Q: The target is the phytocyanin domain of early nodulin-like protein 8 from Arabidopsis thaliana.

Target sequence: TLYKVGDLDAWGIPIDAKVYSKWPKSHSFKIGDSLLFLYPPSEDSLIQVTPSNFKSCNTKDPILYMNDGNSLFNLTQNGTLYFTSANPGHCTKYQKLLVSVGT

Starting minibinder: DELLRYMEEIYAYMMGLIEQLPPRERRRKAVLARYAMTEAEEARSPGELEEAAEDLEALRDHVYELWRASQ

Predicted complex (target, then binder):
């Protein structure tokens, strides 16, 4: 299944701080699913980070970086994934997403 | 076909409202709208096209409510 992250809020600094903490609760993520991040590349990006960097909003040395505006991420392993934006101020304004992939 | 033309009319209407939204919402909603039309143009079955139309209608309704709130 392909999930558009944030639904109609897309990917960006959320208007409500809880957008990205609530969005994953409406889905059950499994291996074989995909996440699609839609955003204007002139003002945003997508990075995967470590759990500690997610908590601290340290966007240095991301595990993965994308800036194409329609970033597709395939879920290939069970576990927890941490995403945010590399753009300054975006993570501290709650543009950060935790996805748990399970059975 | 007629469904794609209907979707093009929704898109044009919605883009007019999007241009009146605050800048942050404007750019993100424009991205969503353009992606929806790309999916419709790439649909490989009538079911995929109908699904894209339902998604575009939901986006239109959401954009209208944001626009109304900003007036």
């Amino acid at each position: 299944t392909l999930y558009k992250v944030g639904d109609l809020d897309a990917w960006g600094i959320p208007i409500d701080a809880k957008v990205y903490s609530k969005w994953p609760k409406s889905h059950s993520f499994k291996i074989g699913d995909s996440l699609l991040f839609l955003y204007p590349p002139s003002e945003d990006s997508l990075i995967q980070v470590t759990p500690s960097n997610f908590k601290s909003c340290n966007t240095k040395d991301p595990i993965l970086y994308m800036n194409d505006g329609n970033s597709l991420f395939n879920l290939t392993q069970n576990g927890t994934l941490y995403f945010t934006s590399a753009n300054p101020g975006h993570c501290t304004k709650y543009q950060k997403l935790l996805v748990s992939v399970g059975t | 076909d007629e469904l794609l033309r209907y979707m093009e009319e929704i898109y044009a209407y919605m883009m007019g409202l999007i241009e009146q939204l605050p800048p942050r919402e404007r750019r993100r909603k424009a991205v969503l709208a353009r992606y929806a039309m790309t999916e419709a143009e790439e649909a490989r079955s009538p079911g995929e096209l109908e699904e894209a139309a339902e998604d575009l209608e939901a986006l239109r309704d959401h954009v209208y409510e944001l626009w109304r709130a900003s007036q």

A: The structures and binding effects discussed here, however plausible, are computed predictions rather than measurements.

Q: The first variant has R28Y, K29A, Y35I and H62W. Binder R28 hydrogen-bonds to the target backbone at D9 and I13, as K29 does at L8. Y35 rests on target K4, L36 and L38, and H62 on target L8. Could these edits give the binder a tighter hold?

A: No, a far looser hold is predicted, with no reliable placement on the target. Losing the backbone hydrogen bonds may be responsible, but no edit can be singled out. The starting design remains the template, the best design so far.

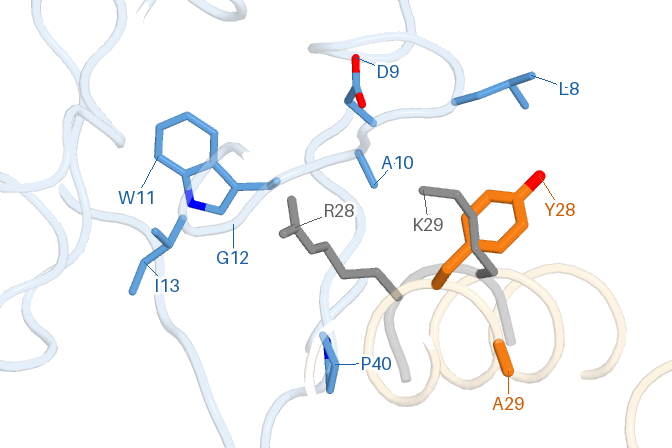
R28Y and K29A near target L8, D9 and I13, with old side chains gray, new ones orange and target residues blue. Only one of the repeated predictions is pictured each time, with dashes for its possible hydrogen bonds; the description keeps to bonds found in a majority of the models.

Q: Next come Y35Q, H62N and A36I, where A36 has no lasting target contact. Is it true, as my colleague thinks, that this variant binds more poorly than the template?

A: Yes, the predictions side with your colleague. Q35 keeps target L36 and L38 but loses K4, which I36 only grazes. N62 still meets target L8. These contacts don't establish which edit hurts.

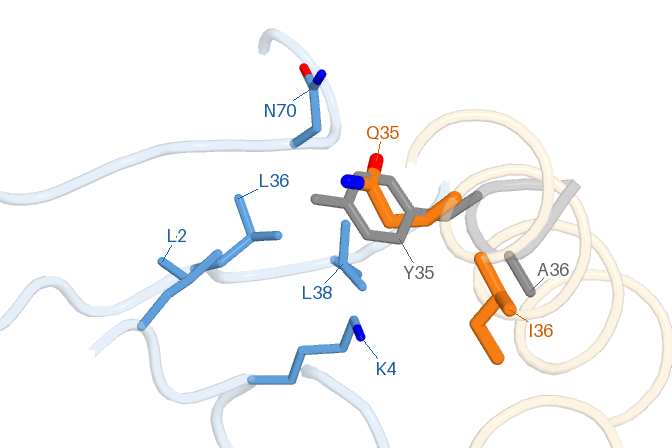
Y35Q and A36I beside target K4, L36 and L38.

Q: Binder E25 brushes target I15, R26 has no steady partner, and D55 forms a salt bridge with target K4. With E25T, R26G, Y35Q and D55E, would the complex be more or less stable?

A: More stable, as modelled, so all four edits enter the template. Q35 lies against target L38 and hydrogen-bonds to N70, E55 keeps the salt bridge, and T25 and G26 make no lasting contact. The amide's hydrogen bond or glutamate's longer reach may help, though neither is isolated.

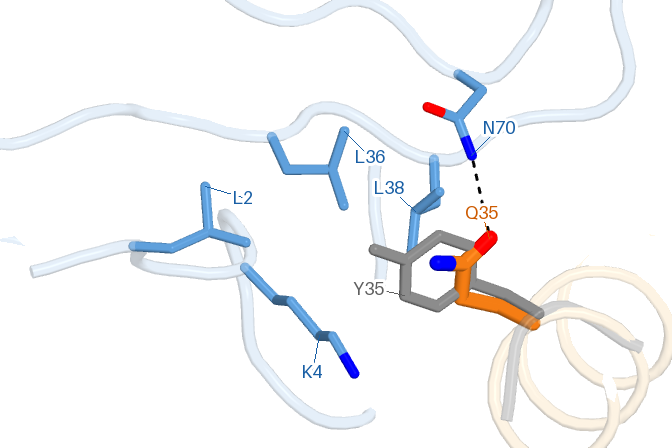
Y35Q with target K4, L36, L38 and N70.

Q: Binder L4 and T38 don't engage the target, while H62 sits on target L8. Does a variant with L4V, T38R and H62N outperform the template?

A: It does in the predictions, and becomes the template. N62 keeps target L8, R38 skims target N70, V4 stays off the interface, and R28 gains contact with target P40. The source of the gain is unclear. With Y35Q and H62N both now in improved designs, A36I becomes the suspect in the earlier loss.

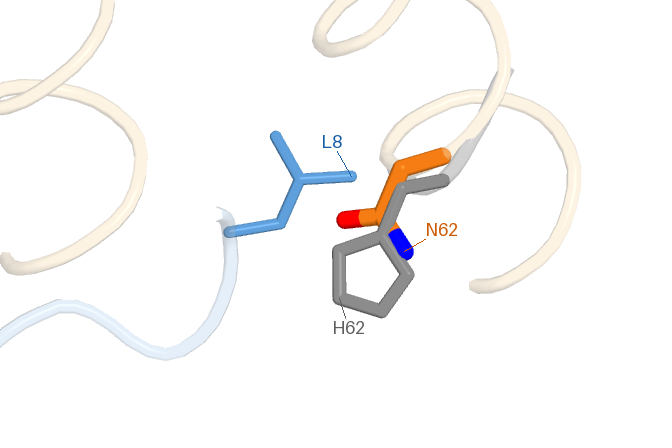
H62N next to target L8.

Q: How would you rate Y13W with N62R? Binder Y13 is off the interface, and N62 touches target L8.

A: Most likely neutral for predicted binding, so the template stays. R62 keeps target L8 and adds a salt bridge to D9, while W13 finds no partner. An exposed charge pair may earn little because water already solvates both sides well.

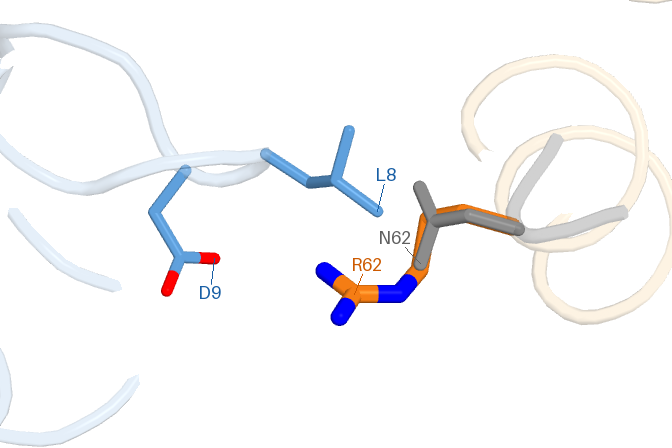
N62R with target L8 and D9.

Q: Are E9G, R24T and A52V expected to increase affinity? Of the old residues, only R24 engages the target, through a salt bridge to E43.

A: No, a decrease is expected. T24 hardly reaches target E43, and G9 and V52 make no steady contact. The lost charge pair may matter, or the flexible glycine may weaken the binder's first helix.

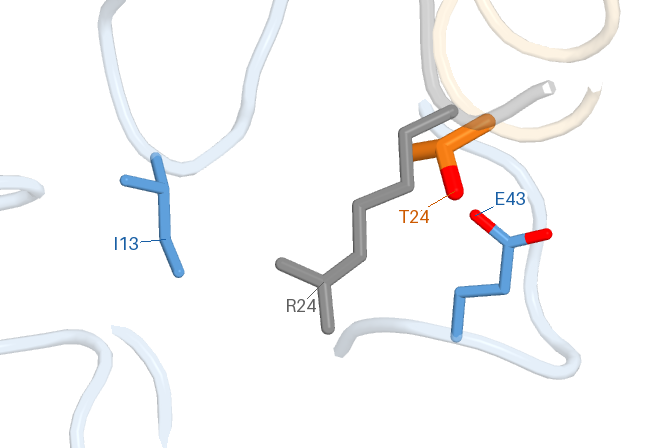
R24T near target I13 and E43.

Q: Binder V31 sits against target L38, Y39 and P40, L32 against target L8, A10 and L38, and N62 against target L8. M14 has no partner. Could M14A, V31I, L32V and N62D tighten the hold?

A: No, the computed hold is looser. I31 and D62 retain their neighbours, but V32 reaches only target L8, which binder L59 lets go. Valine is probably too short to span the nonpolar patch that leucine covers, though M14A could also disturb the binder's fold.

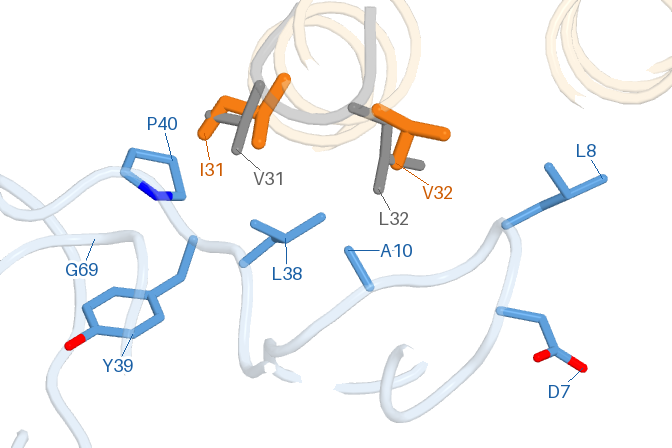
V31I and L32V among target L8, A10, L38, Y39 and P40.

Q: Binder Q35 rests on target L38, while P22 and T25 lack steady contacts. My colleague thinks a variant with P22S, T25V and Q35Y binds more poorly. What is your opinion?

A: Predicted binding is comparable, and the template is unchanged. Y35 covers target K4, L36 and L38, and V25 meets target I15. However, binder R24 and E39 lose their salt bridges to target E43 and K4, respectively, which may offset the added packing.

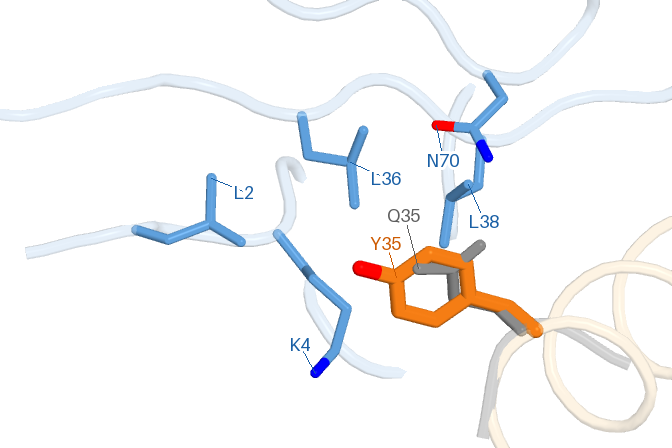
Q35Y beside target K4, L36 and L38.

Q: If Q35Y went in with R44E instead, at a binder loop position without target contact, would the complex be more or less stable?

A: About equally stable in the model, so neither edit is kept. Y35 again spreads over target K4, L36 and L38, while E44 stays uninvolved. The ring's broader contact seems to offer no net advantage over glutamine.

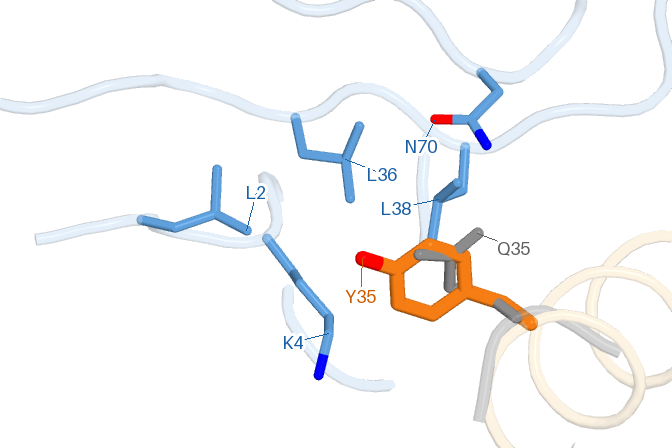
Q35Y facing target K4, L36, L38 and N70.

Q: Neither G16 nor E50 of the binder has a steady target contact. Is it correct to say that G16P with E50R outperforms the template?

A: Correct, by a slight predicted margin, and both edits are carried forward. Neither new residue engages the target, and R24 loses its salt bridge to target E43, so the contacts don't explain the gain. Proline usually strains a helix, which makes this a poor basis for a general rule.

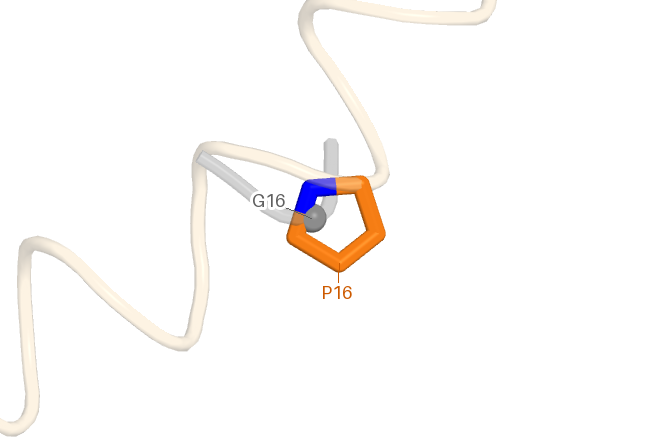
G16P, with no target residue close enough to draw.

Q: How do you rate V31I, L32V and E55D? Binder V31 and L32 share target L38, L32 also covers target L8 and A10, and E55 pairs with target K4.

A: Harmful, most likely, to modelled binding. I31 keeps its contacts and D55 keeps the salt bridge, but V32 again gives up target A10 and L38. That points to the shortened side chain at 32, although V31I accompanies it both times.

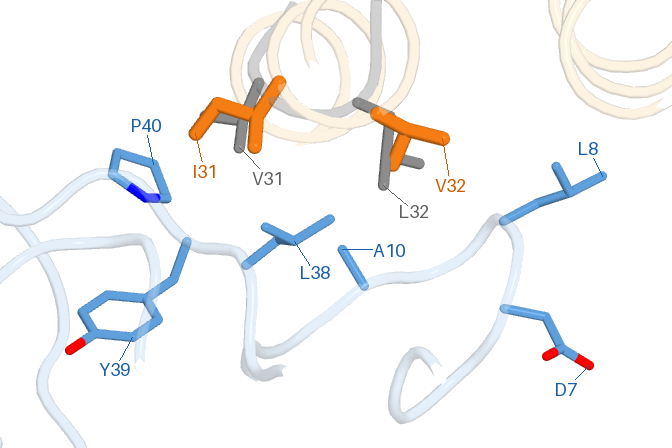
V31I and L32V against target L8, A10, L38 and P40.

Q: Binder V31 touches target L38, Y39 and P40, and A58 just grazes target L8. Are V31H and A58S expected to raise affinity?

A: No, a slight decrease is expected. H31 keeps those neighbours and adds hydrogen bonds to target N70 and the backbone of Y39 and G69. S58 still grazes target L8, while R28 loses target P40. The new bonds may not repay the cost of stripping water from a polar ring.

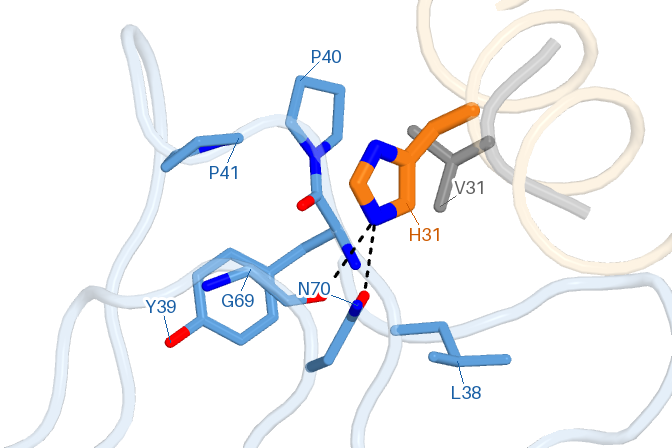
V31H with target L38, Y39, P40, G69 and N70.

Q: Could L32V, Q35E, R38T and R44E give a tighter hold? Binder L32 spans target L8, A10 and L38, Q35 meets target L38, and neither arginine has a steady partner.

A: No, a looser hold is predicted. E35 keeps target L38 and hydrogen-bonds to N70, but V32 only brushes target L8 and A10. Valine now loses contacts without V31I, strengthening the inference that this position needs leucine's reach.

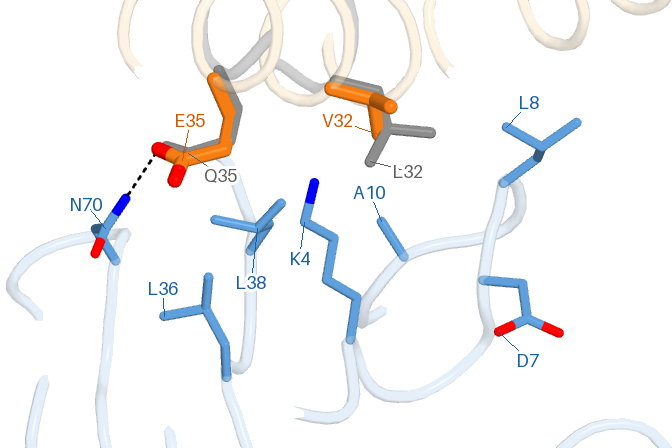
Q35E and L32V near target L8, A10, L38 and N70.

Q: Binder R24 now skims target I13 and E43, K29 bonds to the backbone of target L8, and E55 pairs with target K4. Is my colleague justified in thinking that R24I, K29M and E55Y weaken binding?

A: Yes, predicted binding is far weaker. M29 cannot donate lysine's hydrogen bond, and Y55 leans on target K4 and L8 without a salt bridge. I24 grazes target E43, and R28 loses its bond to the target D9 backbone. Nonpolar contact seems a poor substitute for these polar links.

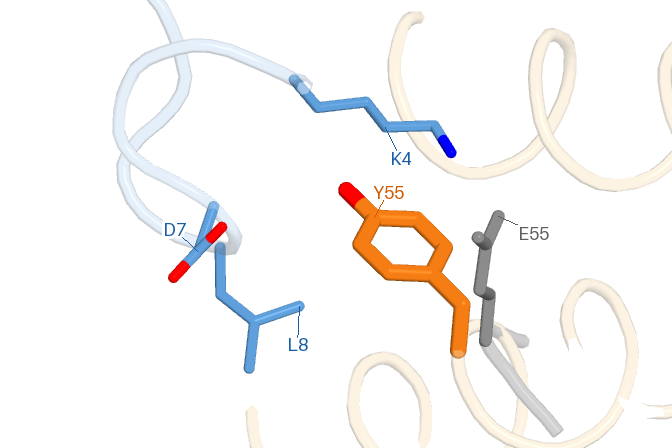
E55Y beside target K4, D7 and L8.

Q: With K29M, Q35Y and E55V, replacing side chains that meet target L8, L38 and K4 respectively, would the complex be more or less stable?

A: Far less stable, as computed. M29 loses the backbone bond, V55 leaves the interface, and binder E39 also loses its salt bridge to target K4. Y35 makes its usual contacts and was tolerated before, so K29M and E55V are the likelier causes.

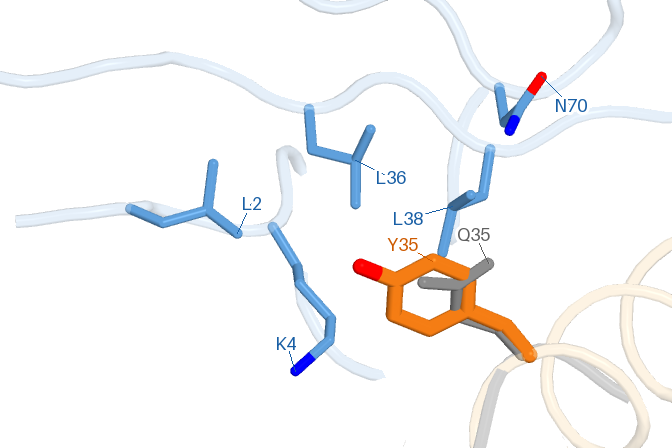
Q35Y alongside target K4, L36 and L38.

Q: Binder R27 forms a salt bridge with target E43, E39 forms one with target K4, and Q35 touches target L38. Does a variant with R27H, Q35T and E39W outperform the template?

A: No, it is predicted to underperform by a wide margin. Its position on the target is too uncertain to assign contacts. Removing charge pairs at both ends of the binding stretch of the second helix is a plausible cause.

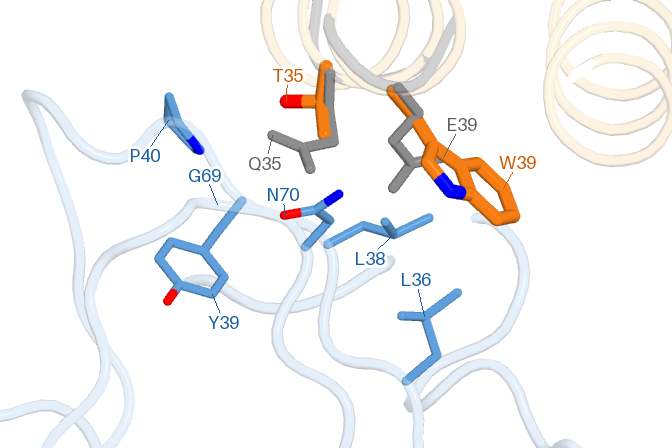
Q35T and E39W near target L36, L38 and N70, with the old binder laid onto the new pose.

Q: Rate R28M, L32Y, Q35D and E55W. Binder R28 bonds to the target backbone at D9, G12 and I13, L32 and Q35 share target L38, and E55 pairs with target K4.

A: Most likely very harmful to predicted binding, and no dependable arrangement emerges. Methionine cannot reproduce arginine's hydrogen bonds, and tyrosine may crowd leucine's site. Both variants that replace R28 fare this badly, though each carries other edits.

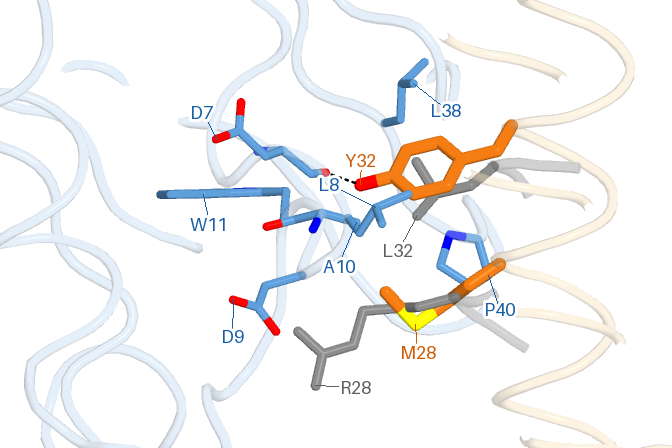
R28M and L32Y near target L8, D9, A10 and L38.

Q: Are R24E, E55D and N62R expected to increase affinity? Binder R24 lightly touches target I13 and E43, E55 pairs with target K4, and N62 sits on target L8.

A: No, a decrease is expected. D55 keeps its salt bridge and R62 adds one to target D9, but E24 has no steady contact. Since N62R appeared harmless earlier, an acid near target E43 or the shorter reach at 55 may be responsible.

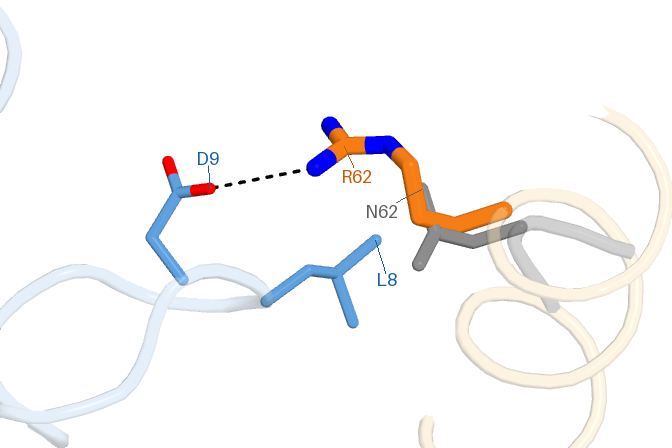
N62R beside target L8 and D9.

Q: Binder R27 pairs with target E43, E55 pairs with target K4, and A58 brushes target L8. Could R27E, E55Y and A58Y tighten the hold?

A: No, the modelled hold is looser. Both tyrosines rest on target L8, and Y55 also on target K4, but both salt bridges are gone and E27 sits close to the like charge of target E43. The extra packing probably cannot compensate.

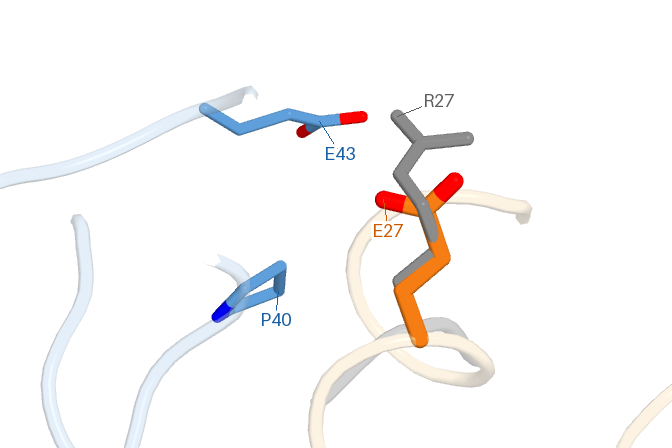
R27E near target P40 and E43.

Q: Which design comes out best overall?

A: The template carrying L4V, G16P, E25T, R26G, Y35Q, T38R, E50R, D55E and H62N. It is predicted to bind far better than the start, with a confidently modelled interface.

Final sequence: DELVRYMEEIYAYMMPLIEQLPPRTGRRKAVLARQAMREAEEARSPGELREAAEELEALRDNVYELWRASQ

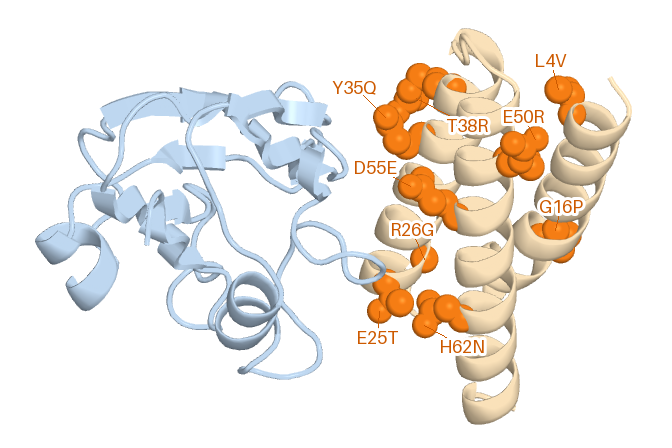
The final complex, with the target pale blue, the binder pale orange and side chains that differ from the start as orange spheres.

Q: What does this target want from a binder?

A: The predictions favor a helix with a nonpolar centre flanked by polar anchors, though grouped edits leave each residue's share an inference. At the centre, binder V31 covers target L38, Y39 and P40, and L32 spans target L8, A10 and L38. Long hydrogen-bond donors grip the target's loop backbone: binder R28 at D9, G12 and I13, and binder K29 at L8. Complementary charges lie on either side, with R27 facing target E43, and E39 and E55 facing target K4.

Position 35 accepts glutamine or tyrosine over target L38. Binder L59 and N62 rest on target L8, and arginine also seems tolerated at 62. The predictions argue against shortening L32, replacing R28 or K29, putting acids near target E43, or trading the acids facing target K4 for nonpolar or aromatic side chains, even where that adds contacts.